Scientist: The target is the ribonuclease P protein component from Bacillota: MRAETLQRNEEFQELYRHGRSYVGRCVVVYALARGAGGTRVGFTVGKKVGHAVERNRVRRRLREIYRLLYPELASGFDLVIVARGRAKAAPHGVLAGELKGLLRRAGVLAGEEKNA

The starting antibody Fv is: VH: DVQLQESGPSLVKPSQTLSLTCSVTGDSIRRQIWSWIRKFPGNRLEYMGYVLYGENAYYNPSLKSRISITRDTSKNQYYLDLNSVTTEDTATYYCANLAKGYWGQGTLVTVSA VL: DIVLTQSPATLSVTPGNSVSLSCRASQSVSYYLHWYQQKSHESPRLLIKYASMSVSGIPSRFSGSGSGTDFTLSINSVETEDFGMYFCQQSYNGNLTFGGGTKLEIK

How does it sit?

Colleague: All structures and binding effects here are computed predictions, not experimental measurements. Numbering is sequential along each chain; antibody residues are marked heavy or light, and the rest are the target's.

The heavy loops cover Gly35, Ser75 to Phe77 and the region around Gly107, with heavy Arg30 forming a salt bridge to Glu113. The light loops surround Arg34 and reach the helix bearing Glu11, Glu14 and His18.

Scientist: What does the first trial, heavy R31I, do?

Colleague: It is expected to enhance affinity and is kept. In CDR-H1, arginine only grazes the target, whereas isoleucine nestles against Ala74, Val108, Leu109 and Ala110. A compact hydrophobic side chain probably suits this nonpolar patch.

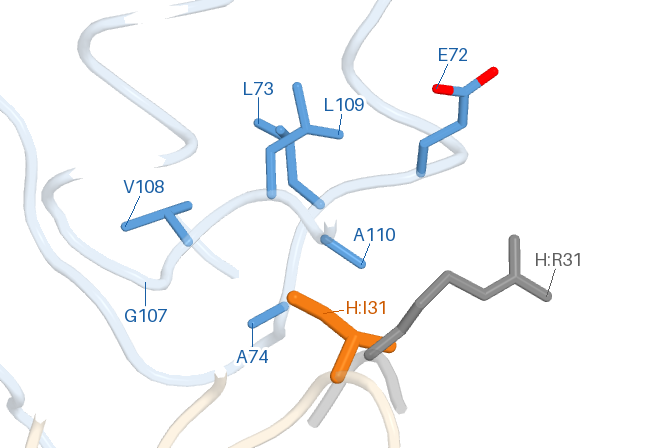
Heavy R31I near Ala74 and Val108 to Ala110, with the old side chain gray, the new orange and target residues blue. Each close-up shows one of several predicted models, with close polar atoms joined by dashes; some don't hold up in repeat predictions, and the text doesn't count them.

Scientist: And heavy A99G, in CDR-H3?

Colleague: It ranks lower than the best design so far. Alanine rests against Ser75 and makes backbone hydrogen bonds with Gly35 and Gly37. Glycine only skims these residues, perhaps because it lacks the methyl group and is more flexible.

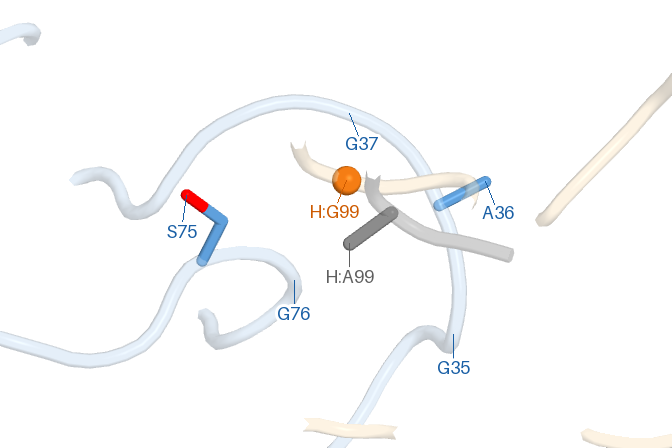
Heavy A99G beside Gly35, Gly37 and Ser75.

Scientist: What about heavy G54A?

Colleague: The ranking is essentially unchanged, so glycine stays. This CDR-H2 position has no lasting target contact, and alanine merely brushes Arg104.

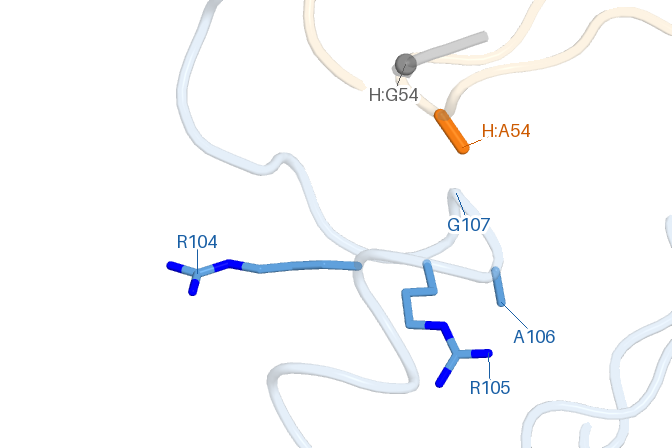
Heavy G54A near Arg104 to Gly107.

Scientist: How does heavy I31W + light S91L fare?

Colleague: The pair is predicted to bind worse. Tryptophan meets Glu72 and Leu73, giving up Ala74, Val108 and Leu109. In CDR-L3, leucine adds contact with Ala33 but loses serine's hydrogen bond to the Arg34 backbone. Either replacement could be responsible.

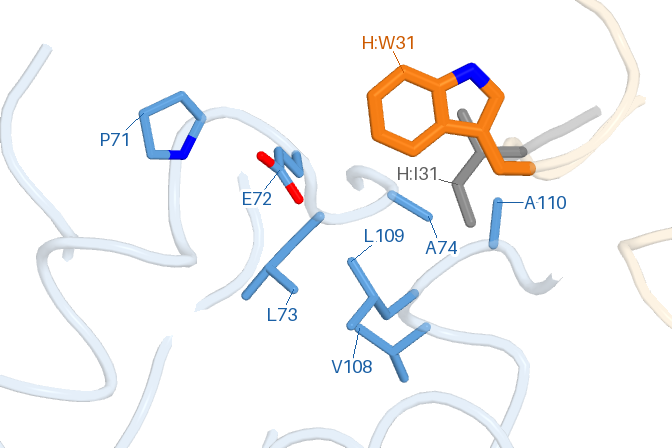
Heavy I31W near Glu72, Leu73 and Ala110.

Scientist: What happens with light K49L, in the framework?

Colleague: It is predicted to strengthen binding and carries forward. Lysine hardly engages Ala36 and Gly37, while leucine lies against both. This small-residue loop plausibly prefers an uncharged neighbor, although heavy Ala99 and light Tyr50 lose hydrogen bonds to its backbone.

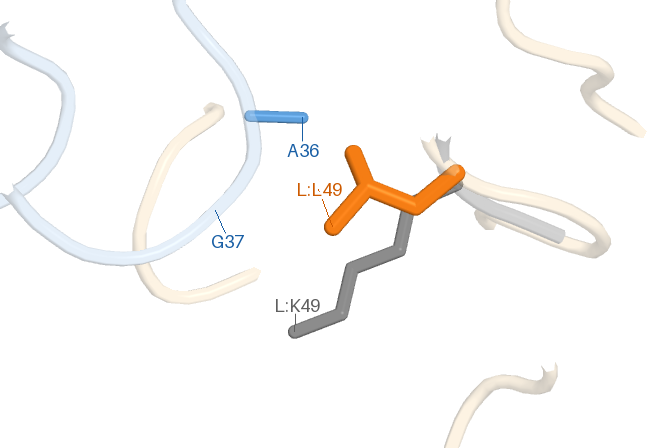
Light K49L beside Ala36 and Gly37.

Scientist: And light Y31D, in CDR-L1?

Colleague: It is expected to reduce affinity. Tyrosine touches Arg8 and hydrogen-bonds to Glu11 and Arg40. Aspartate trades that for a salt bridge with Arg8, which apparently cannot make up for the ring's reach.

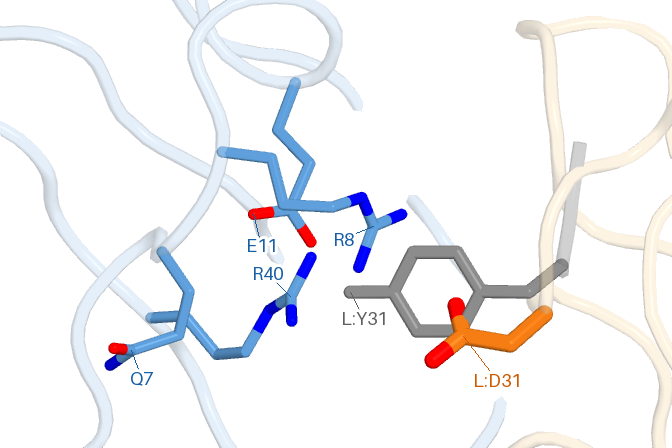
Light Y31D among Arg8, Glu11 and Arg40.

Scientist: What does light G94Q do?

Colleague: It ranks lower. Glycine in CDR-L3 scarcely meets Leu32 and Ala33, while glutamine leans on Leu32. A hydrogen bond from heavy Thr73 to Glu113 disappears, but the local contacts don't explain the decline.

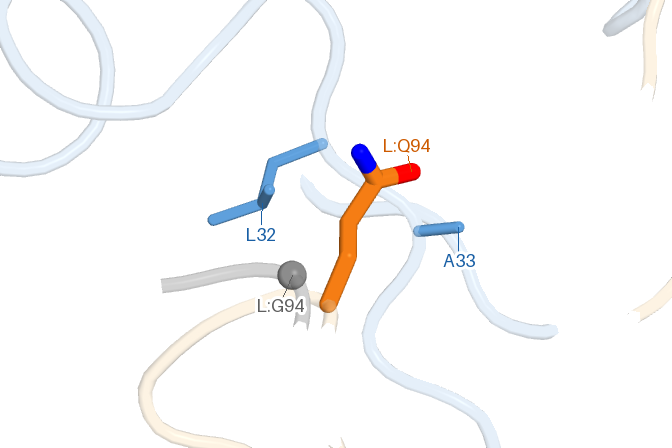
Light G94Q beside Leu32 and Ala33.

Scientist: How about heavy Q32N + Y53A?

Colleague: This pair is predicted to bind better and becomes the best design so far. Asparagine preserves glutamine's contact with Ala74 and hydrogen bond to the Ser75 backbone. In CDR-H2, alanine settles against Gly107, abandoning tyrosine's contacts along Ala110 to Glu112, backbone hydrogen bonds included. The gain isn't evident from these contacts, and neither replacement can be credited alone.

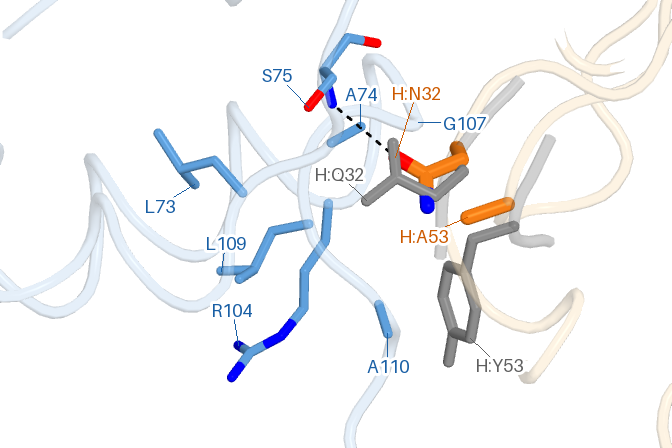
Heavy Q32N + Y53A with Ala74, Ser75 and Gly107.

Scientist: And heavy A99G + light Y92R?

Colleague: Together they are predicted to weaken binding. Glycine exchanges the Ser75 contact for a backbone hydrogen bond with Gly35. In CDR-L3, arginine forms a salt bridge with Glu14 but loses tyrosine's contact with His18 and approaches Arg17, where like charges may repel. Light Tyr32 also loses its hydrogen bond to Glu14.

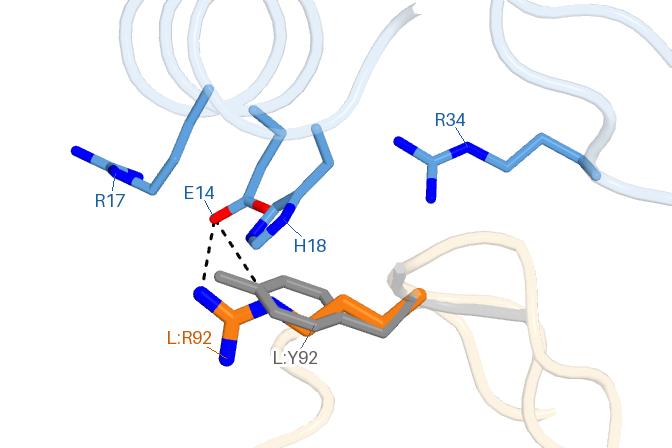
Light Y92R among Glu14, Arg17, His18 and Arg34.

Scientist: What about heavy A99G alone, on the best design so far?

Colleague: It ranks lower here too. The Gly35 hydrogen bond seemingly doesn't repay losing alanine's contact with Ser75. The previous decline therefore can't simply be blamed on light Arg92.

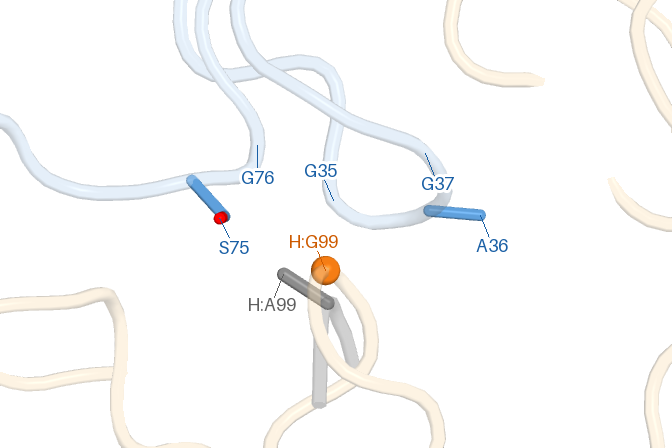
Heavy A99G near Gly35 and Ser75.

Scientist: What comes of heavy L98N + light S91E?

Colleague: The design is predicted to bind far worse. Leucine in CDR-H3 covers Gly35, which asparagine hardly reaches. Glutamate hydrogen-bonds to the backbone of Gly35 instead of Arg34, and light Tyr92 loses its His18 contact and Arg34 hydrogen bond. Added polarity may suit this snug region poorly, but the replacements' effects can't be separated.

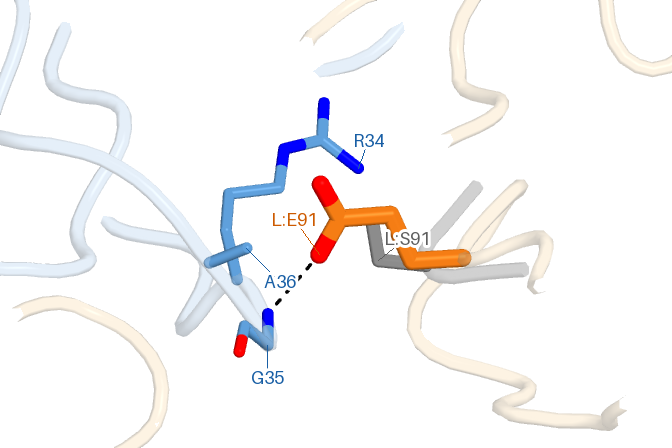
Light S91E beside Arg34, Gly35 and Ala36.

Scientist: And heavy G54A on this background?

Colleague: Again it ranks about level and isn't kept. Alanine only grazes Arg104 and Arg105, adding little where glycine makes no steady contact.

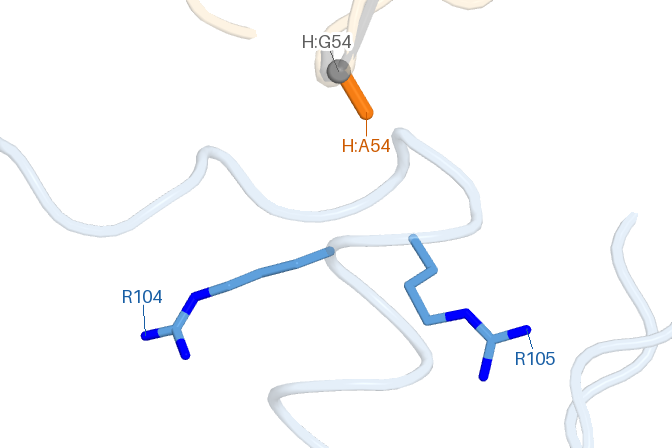
Heavy G54A near Arg104 and Arg105.

Scientist: How does heavy R30S + light Y32L do?

Colleague: It is expected to reduce affinity. Serine forfeits arginine's salt bridge with Glu113 and hydrogen bond to the Gly111 backbone. In CDR-L1, leucine still touches Arg34 but cannot reproduce tyrosine's hydrogen bonds to Glu11, Glu14 and Arg34. Either set of polar losses could matter.

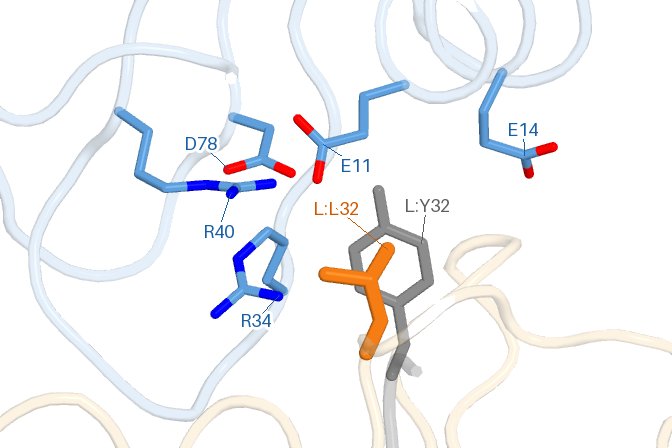
Light Y32L among Glu11, Glu14 and Arg34.

Scientist: What about light G94L?

Colleague: It is predicted to bind worse, although leucine presses against Leu32 and Ala33, which glycine only skims. Since glutamine also adds contact yet ranks lower, the loop may need glycine's backbone freedom.

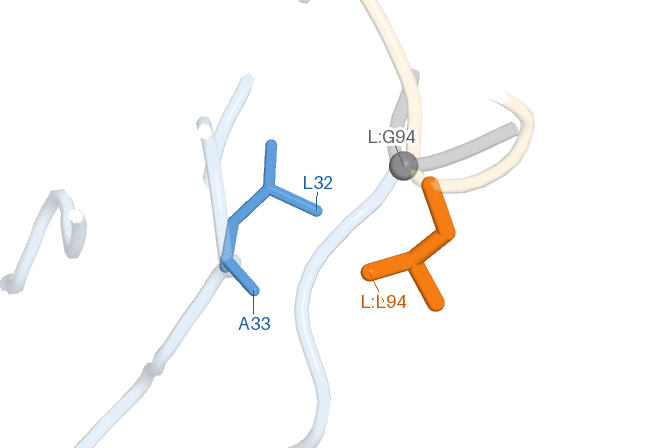
Light G94L beside Leu32 and Ala33.

Scientist: And heavy L52F, in CDR-H2?

Colleague: It ranks far lower. Both side chains contact Phe77 and Gly107, so the contacts leave this unexplained. The larger, rigid ring may fit the space poorly.

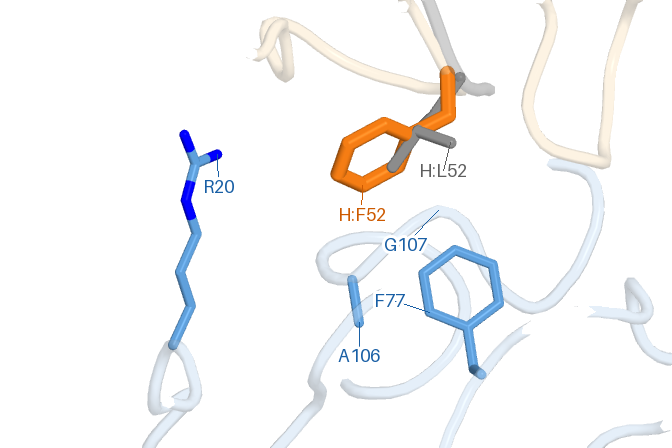
Heavy L52F near Phe77 and Gly107.

Scientist: What does heavy A99V do?

Colleague: It is predicted to weaken binding. Valine retains Ser75 and adds Gly35 and Ala36, but heavy Leu98 loses Gly35 and light Leu49 loses Gly37. The extra bulk seems to displace its neighbors.

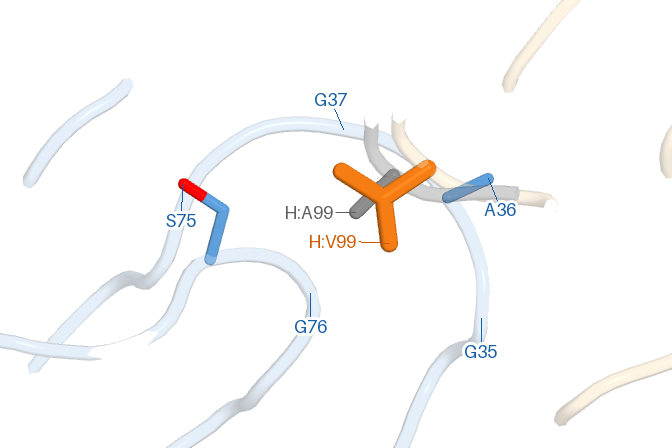
Heavy A99V among Gly35, Ala36 and Ser75.

Scientist: And heavy Y50Q + A99Y?

Colleague: That pair is expected to reduce affinity sharply. Glutamine in CDR-H2 largely gives up tyrosine's contact with Ala33. The new tyrosine keeps Ser75 and spreads across Ala36 to Gly38, while heavy Leu98 loses Gly35 and heavy Leu52 loses Gly107. Crowding is plausible, though either replacement may contribute.

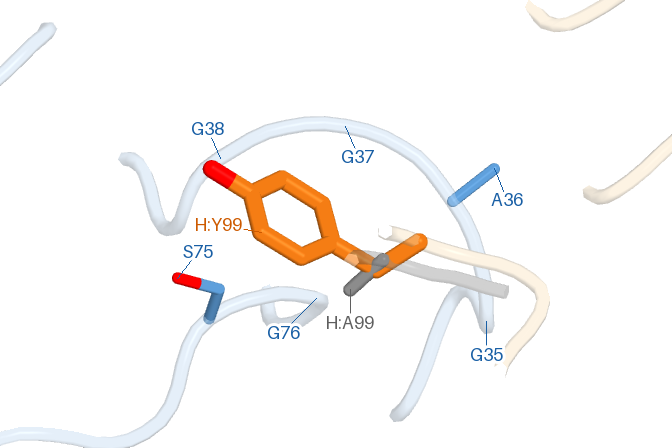
Heavy A99Y beside Gly35 to Gly38 and Ser75.

Scientist: Which design is best overall?

Colleague: The one carrying heavy R31I + Q32N + Y53A and light K49L. It ranks far higher than the start, with a confidently predicted interface.

Its sequence is: VH: DVQLQESGPSLVKPSQTLSLTCSVTGDSIRINIWSWIRKFPGNRLEYMGYVLAGENAYYNPSLKSRISITRDTSKNQYYLDLNSVTTEDTATYYCANLAKGYWGQGTLVTVSA VL: DIVLTQSPATLSVTPGNSVSLSCRASQSVSYYLHWYQQKSHESPRLLILYASMSVSGIPSRFSGSGSGTDFTLSINSVETEDFGMYFCQQSYNGNLTFGGGTKLEIK

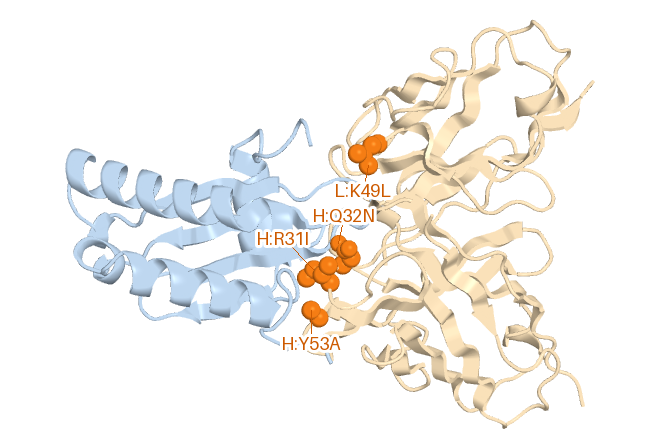
The whole final complex, with the target pale blue, the binder pale orange and side chains differing from the start as orange spheres.

Scientist: So what does this target want from a binder?

Colleague: The predictions favor modestly sized nonpolar side chains against its loops and adjoining strand: heavy Ile31 at Ala74, Leu109 and Ala110, heavy Leu52 at Phe77 and Gly107, and light Leu49 at Ala36 and Gly37. Beside Ser75, heavy Ala99 is preferred to both smaller and larger residues. Heavy Asn32 and heavy Ala53 are favored as a pair.

Around Glu11, Glu14, Arg34 and Arg40, they favor neutral hydrogen-bonding groups, most clearly light Tyr31. Light Tyr32, light Ser91 and light Tyr92 also look worth keeping, as do heavy Leu98 on Gly35 and heavy Arg30 opposite Glu113, though that evidence comes from paired replacements.

They argue against enlarging light Gly94 or heavy Leu52, and against trading light Tyr31 for a salt bridge. Extra contact appears useful only where there is room for it.